Sequence variants of a 72-residue minibinder against a Spiruromorpha PH domain-containing protein

The target is a PH domain-containing protein from Spiruromorpha.

Target sequence: MEPVHDGTVHVFQGRFFSKWKRFKGAIFEENMTGRARLEIYTSDSQLAALTPSKSILLGECVAIRIVHFRNTINNDNRIIQIQPRNAPVLLIAVENVEEWHYVLCKVAFPDQVISWLLGLFL

Starting binder sequence: MVEELIKQLEKLAEKVPPEDKKTAVIYLNLIKKDLEKEAEKMKAEGKSTAKAEEQMEELISGIEKIIAKLQN

In silico complex, binder last:
């Protein structure tokens, strides 16, 4: 099992104290071994053992957006908002916002690539 | 179908505000990289046909032209 994209992901933990916590994130395509998902790990050893702290089913997300939000990690106000259908929103800060957004959308909305590309610019 | 997709992307590129052109180029380059990976995979696995290769080359070339327009 190999992710199509991985890297450092900071996840917003609470609205009261602006807490960002550092994790490892890995994006997996849907295949015979699992559904399309974003997995969140607390360490490199947890990622290597494939024992994620949290898993978000990307196929059940209704929206994945670049939004402006306070980002104390790298002075970039742009972060990614991931909205599952029946779960709380996840806010993540990543170094390459466009790359993460592209891969997340491609995996989450594979039949709608043209549509979400159109939405970015219109 | 490839021609229609390129036409849609060209129309979108003409409408991209100047402040968004850099972002548009980033996404188009990401799409191009994915297409190039797929083309290499098709060759390596021996699954490519002349028509499939032609369609892929047409799509990649169309995207390259759009990127060039946005950067000028």
């Amino acid at each position: 099992m190999e992710p199509v994209h991985d890297g450092t992901v900071h996840v917003f933990q609470g609205r009261f104290f602006s807490k960002w916590k550092r994790f490892k994130g890995a994006i997996f395509e849907e295949n015979m071994t699992g559904r399309a998902r974003l997995e969140i790990y607390t360490s490199d050893s947890q990622l290597a053992a494939l024992t994620p702290s949290k898993s978000i089913l990307l196929g059940e997300c209704v929206a994945i957006r670049i939004v402006h939000f306070r980002n104390t990690i790298n002075n970039d106000n742009r972060i990614i908002q991931i909205q599952p259908r029946n779960a709380p929103v996840l806010l993540i800060a990543v170094e390459n916002v466009e790359e993460w957004h592209y891969v997340l959308c491609k995996v989450a909305f594979p039949d709608q690539v043209i549509s979400w590309l159109l939405g970015l610019f219109l | 179908m490839v021609e229609e997709l390129i036409k849609q992307l060209e129309k979108l590129a003409e409408k991209v505000p100047p402040e968004d052109k850099k972002t548009a180029v980033i996404y188009l380059n990401l799409i191009k990289k994915d297409l190039e990976k797929e083309a290499e995979k098709m060759k390596a696995e021996g699954k490519s046909t002349a028509k499939a290769e032609e369609q892929m080359e047409e799509l990649i070339s169309g995207i390259e032209k759009i990127i060039a327009k946005l950067q000028n």

All structures and binding effects described here are computational predictions, with no experimental measurement behind them.

The first mutant carries L30F and I31F in the binder's second helix, and the pair is predicted to be tolerated, with little net change. F30 keeps the leucine's contacts with target E99 and Y102 and also reaches E98. F31 stays on target L117 but trades Y102 for V113 and I114. Both rings fit, without evident benefit as a pair, and the starting design remains the parent sequence.

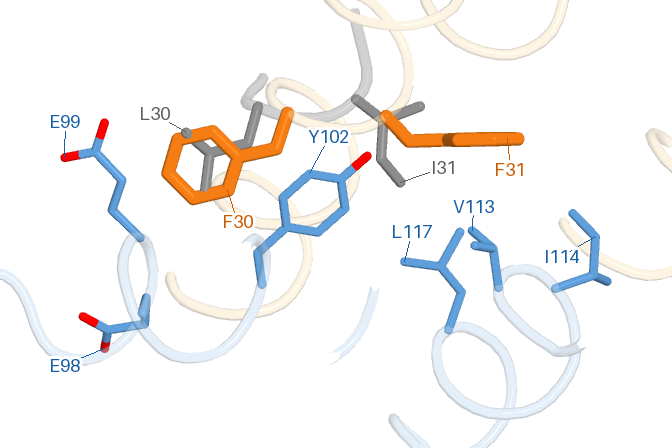
L30F and I31F beside target E98, E99, Y102, V113, I114 and L117, with old side chains in gray, new ones in orange and target residues in blue. Dashes in these pictures mark polar contacts in a single prediction; a bond that most other predictions lack is treated as absent in the text.

A24L with D34V is predicted to be severely damaging. In the parent, A24 lies against target F121, while D34 hydrogen-bonds to target Y102 and forms a salt bridge with K106. Valine can make neither polar interaction, and leucine may crowd F121. The mutant has no reliable binding pose, so both explanations are inferences.

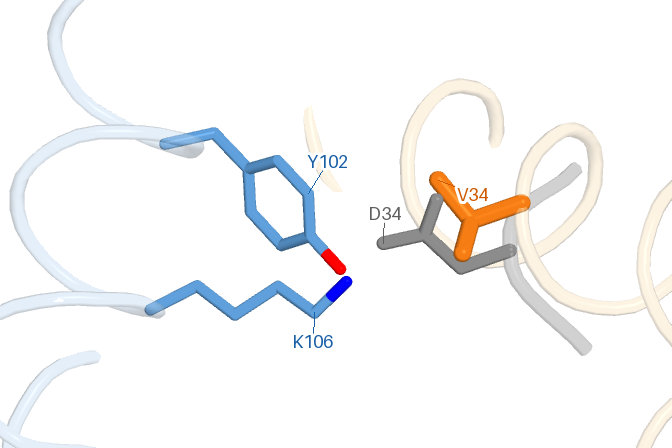
D34V with target Y102 and K106.

For L12F and D34M, the predicted effect is strongly negative, and the binder cannot be placed with confidence. L12, in the first helix, normally rests on target L118 and L122, where a rigid ring may fit poorly. Methionine lacks the carboxylate that links position 34 to target Y102 and K106.

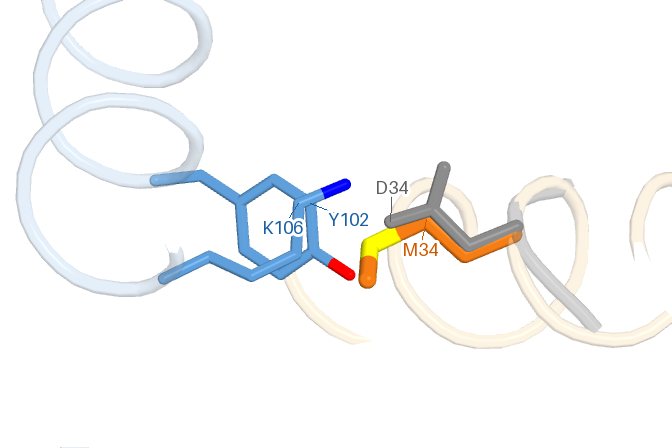
D34M laid onto the parent's pose, with target Y102 and K106.

Combining L28W with I31F gives a predicted gain. L28 has no lasting contact with the target, whereas W28 covers target L117, L118 and F121 and hydrogen-bonds to the L117 backbone. F31 exchanges target Y102 for I114 while keeping L117. The pose shifts: binder L9 and L12 settle on F121, L12 leaves L118 and L122, and L5 leaves I114. Broader aromatic coverage of this hydrophobic stretch probably helps, though neither swap is tested alone. This mutant becomes the parent sequence.

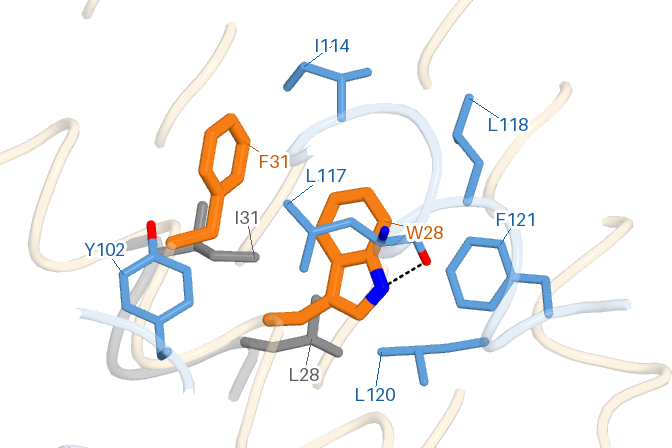
I31F and L28W with target Y102, I114, L117, L118, L120 and F121.

The mutant bearing L12A, T23S and I26K outperforms that parent in silico. Where T23 has no steady partner, S23 hydrogen-bonds to target E98 and touches F121. K26 retains the isoleucine's packing on E98 and adds a salt bridge, so the acidic side chain now has complementary polar partners. The pose moves again, taking binder residues 9 and 12 from F121 to L118 and bringing D20 and A24 onto F121, while W28 loses its hold on L117. All three swaps are carried forward, and they share the credit.

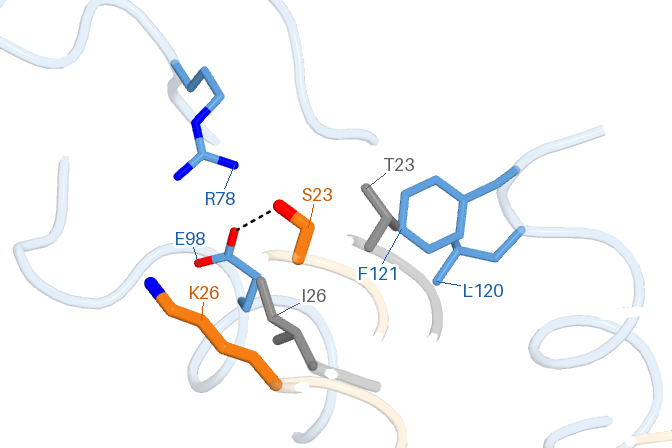
T23S and I26K with target R78, E98, L120 and F121.

A large predicted loss follows from L9N, A24E and L30Y, which leave no dependable pose. The parent has L9 on target L118, A24 on F121 and L30 on E99 and Y102. An amide and a charge facing hydrophobic residues are plausible liabilities, but their effects cannot be separated from that of the tyrosine.

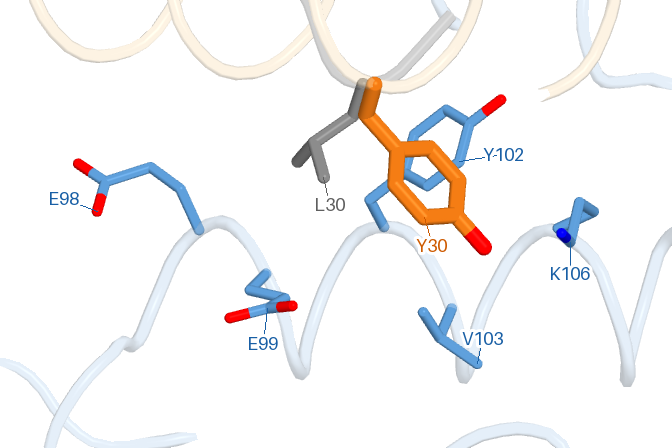
L30Y laid onto the parent's pose, with target E98, E99, Y102, V103 and K106.

F31L alone is predicted to be highly damaging. The phenylalanine spans target V113, I114 and L117, whereas leucine reaches only L117, and binder D34 also stops packing against target K106. In this pose, hydrophobicity alone seems insufficient at position 31, and the reach of the ring appears to matter.

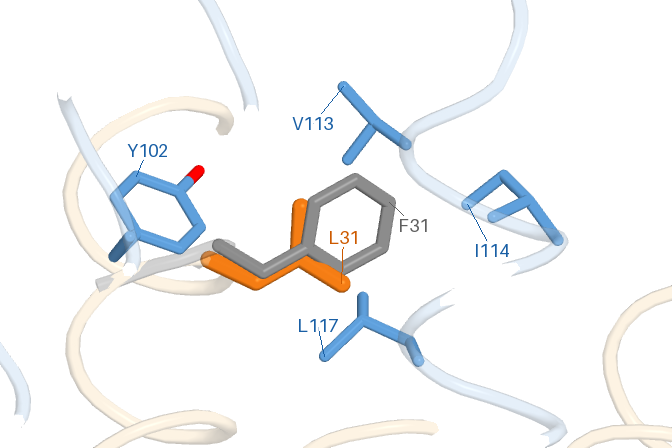
F31L with target Y102, V113, I114 and L117.

With L9I, V25A and L30V, the binder underperforms in silico. I9 still meets target L118, V30 still meets E99 and Y102, and position 25 makes no steady target contact in either form. The differences lie elsewhere. Binder Q8 gains L118, and Y27 and W28 gain L117, but the K26 salt bridge to target E98 disappears, along with the packing of F31 on V113 and of D34 on K106. These losses may outweigh the added contacts.

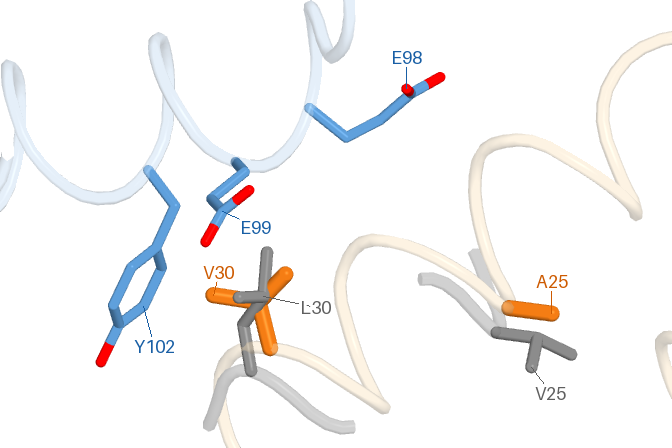
L30V and V25A with target E98, E99 and Y102.

The predicted effect of L9M, D20N and D34N is sharply negative. M9 and N20 keep their predecessors' contacts with target L118 and F121, respectively. N34 still touches target K106 but loses the salt bridge, as well as the hydrogen bond and packing with Y102. Because asparagine is close to aspartate in size, the result points toward a need for the charge, although the other swaps may contribute.

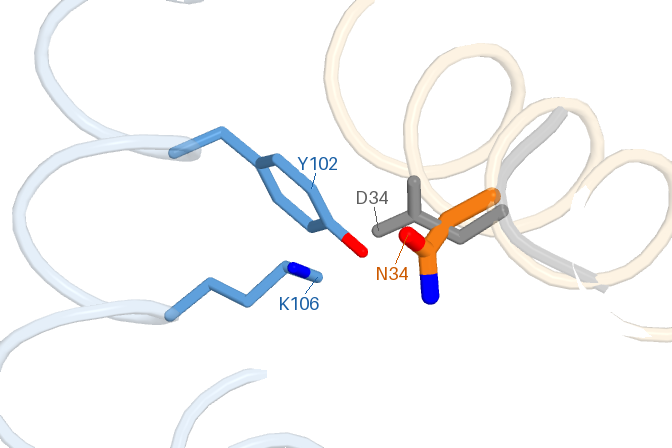
D34N with target Y102 and K106.

L5V together with A12L brings a large predicted loss. L5 only grazes target I114, and valine has no steady contact at all. L12 adds I114 to the alanine's contact with L118, yet binder L9 comes off L118, S23 no longer packs on E98, and F31 loses V113. Leucine occupies position 12 in earlier poses, but in this one it may push neighboring residues out of place.

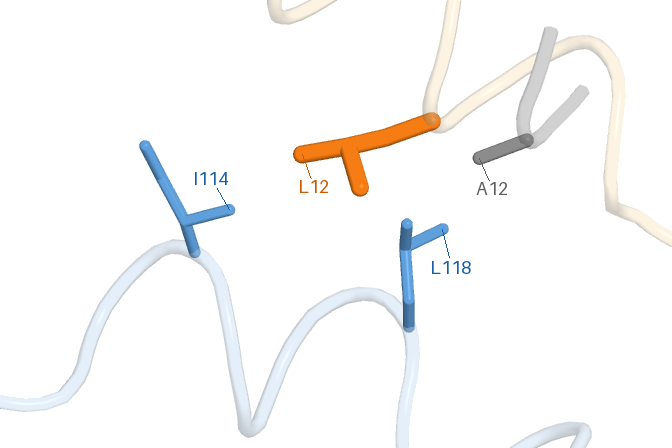
A12L with target I114 and L118.

The pairing of M1S and L30F is predicted to be advantageous. Position 1 stays clear of the target, while F30 extends the leucine's footprint on target E99 and Y102 to include E98. The ring is the likelier contributor, though it is not isolated here, and it gave no net gain alongside I31F in the starting design. Both swaps enter the parent sequence.

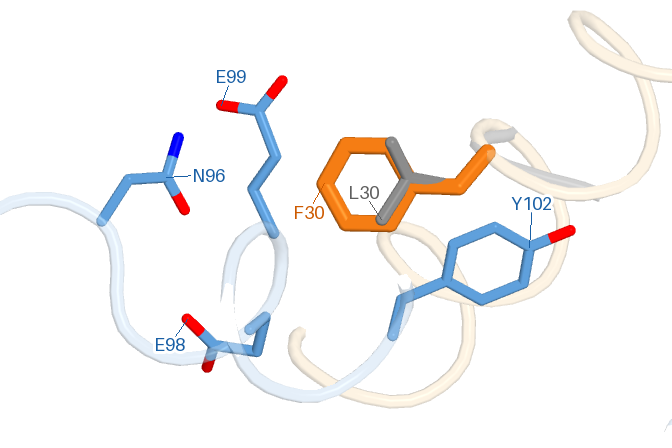
L30F with target N96, E98, E99 and Y102.

A mutant with K15I, V16M and D34F underperforms badly in silico, and its placement on the target is uncertain. In the parent, K15 touches target L122 and the loop residue V16 touches F121. Phenylalanine at position 34 could in principle stack on target Y102, but it gives up the hydrogen bond and the charge pairing with K106. Every mutant that replaces D34 has fared similarly, always with other swaps present.

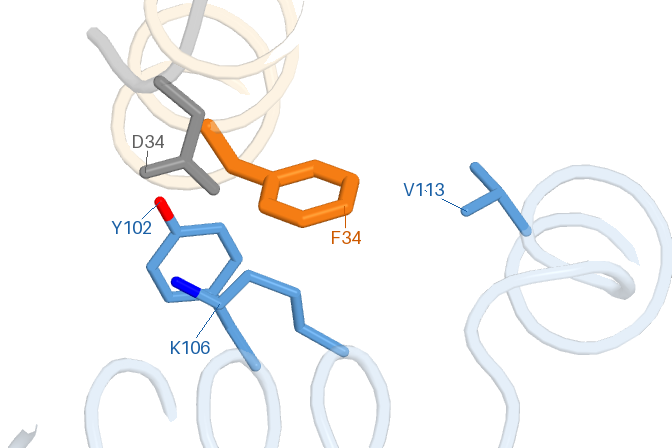
D34F with target Y102, K106 and V113.

Q8E, S23T and K26I are together predicted to be very damaging. Position 8 merely brushes target L118 as either residue. The other swaps restore the starting residues and remove the polar links to target E98: T23 loses the hydrogen bond and the contact with F121, and I26 packs on E98 without a salt bridge. Binder L5 also leaves I114, and Y27 leaves F121. This supports the inference that E98 is best met by polar partners.

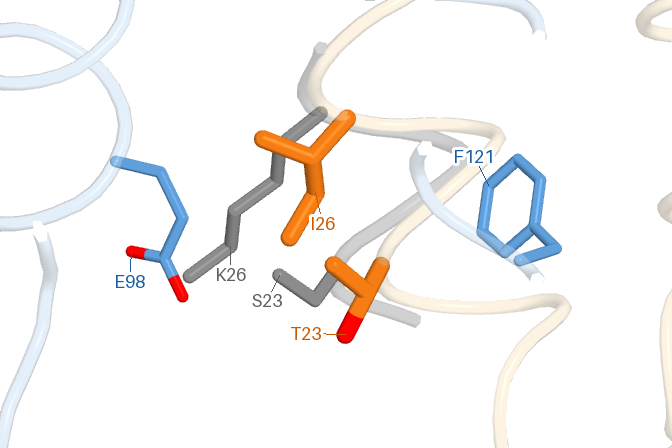
S23T and K26I with target E98 and F121.

For Y27N with F30A, the predicted loss is large, and no credible pose emerges. Y27 ordinarily lies among target E98, H101, Y102, W116, L120 and F121 and hydrogen-bonds to H101, while F30 covers E98, E99 and Y102. Replacing both rings with small side chains probably hollows out the center of the interface.

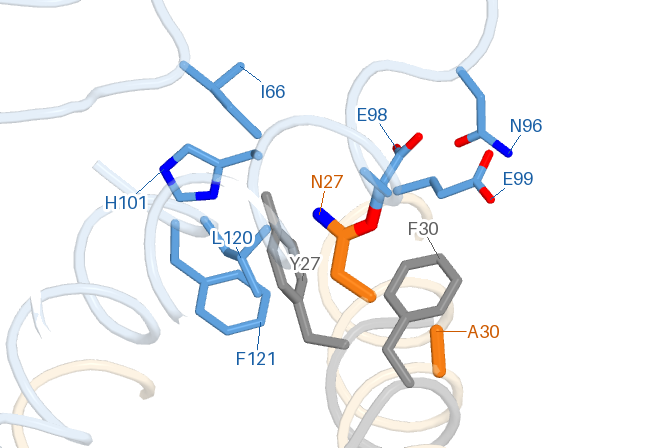
Y27N and F30A with target I66, N96, E98, E99, H101, L120 and F121.

K47L is predicted to be tolerated, leaving the outcome essentially unchanged. Neither residue at this binder loop position makes steady contact with the target, and the parent keeps its lysine.

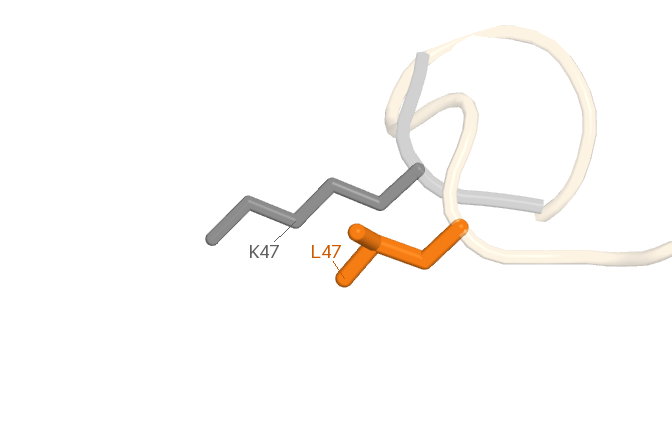
K47L, with no target residue near enough to be drawn.

On its own, L9I is predicted to be advantageous. Isoleucine packs on target L118 as leucine does, and binder Q8 and W28 now join it there, while Y27 gains L117. Branching closer to the backbone may let the helices seat more snugly. The earlier loss with L9I therefore more likely reflects V25A or L30V, although the parent has changed since then. The swap is retained.

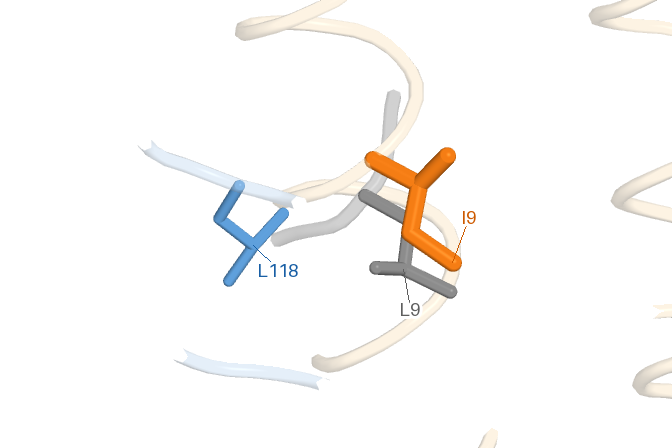
L9I with target L118.

This mutant is the best design overall. It carries M1S, L9I, L12A, T23S, I26K, L28W, L30F and I31F, has a confidently predicted interface, and far outperforms the starting design in silico.

Final binder sequence: SVEELIKQIEKAAEKVPPEDKKSAVKYWNFFKKDLEKEAEKMKAEGKSTAKAEEQMEELISGIEKIIAKLQN

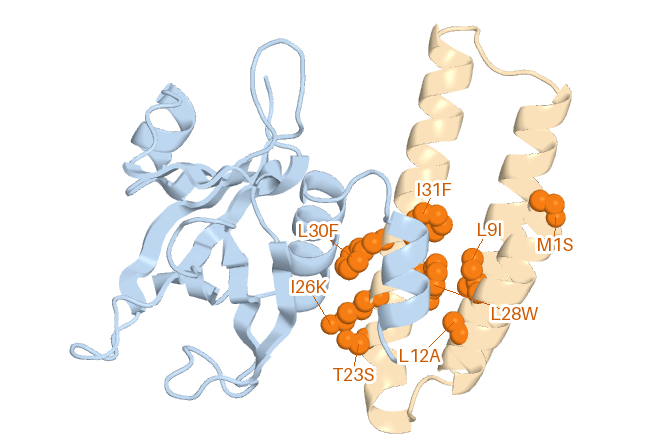
The final complex, with the target in pale blue, the binder in pale orange and side chains that differ from the start as orange spheres.

For this target, the predictions favor a binder helix with an aromatic center and polar residues at either end. Y27 makes the broadest contacts and hydrogen-bonds to target H101, F30 covers E98, E99 and Y102, and W28 and F31 cover the hydrophobic stretch of V113, I114, L117 and L118. At one end, a serine at 23 and a lysine at 26 complement target E98. At the other, an aspartate at 34 engages target Y102 and K106. Isoleucine at 9 and alanine at 12 suit target L118, and alanine at 24 sits against F121.

The predictions disfavor removing the charge at 34, shrinking the aromatic residues, withdrawing the polar partners of E98, enlarging positions 12 or 24, and placing a polar side chain at 9. Apart from F31L, these warnings rest on mutants with several swaps, so the contribution of each position remains an inference.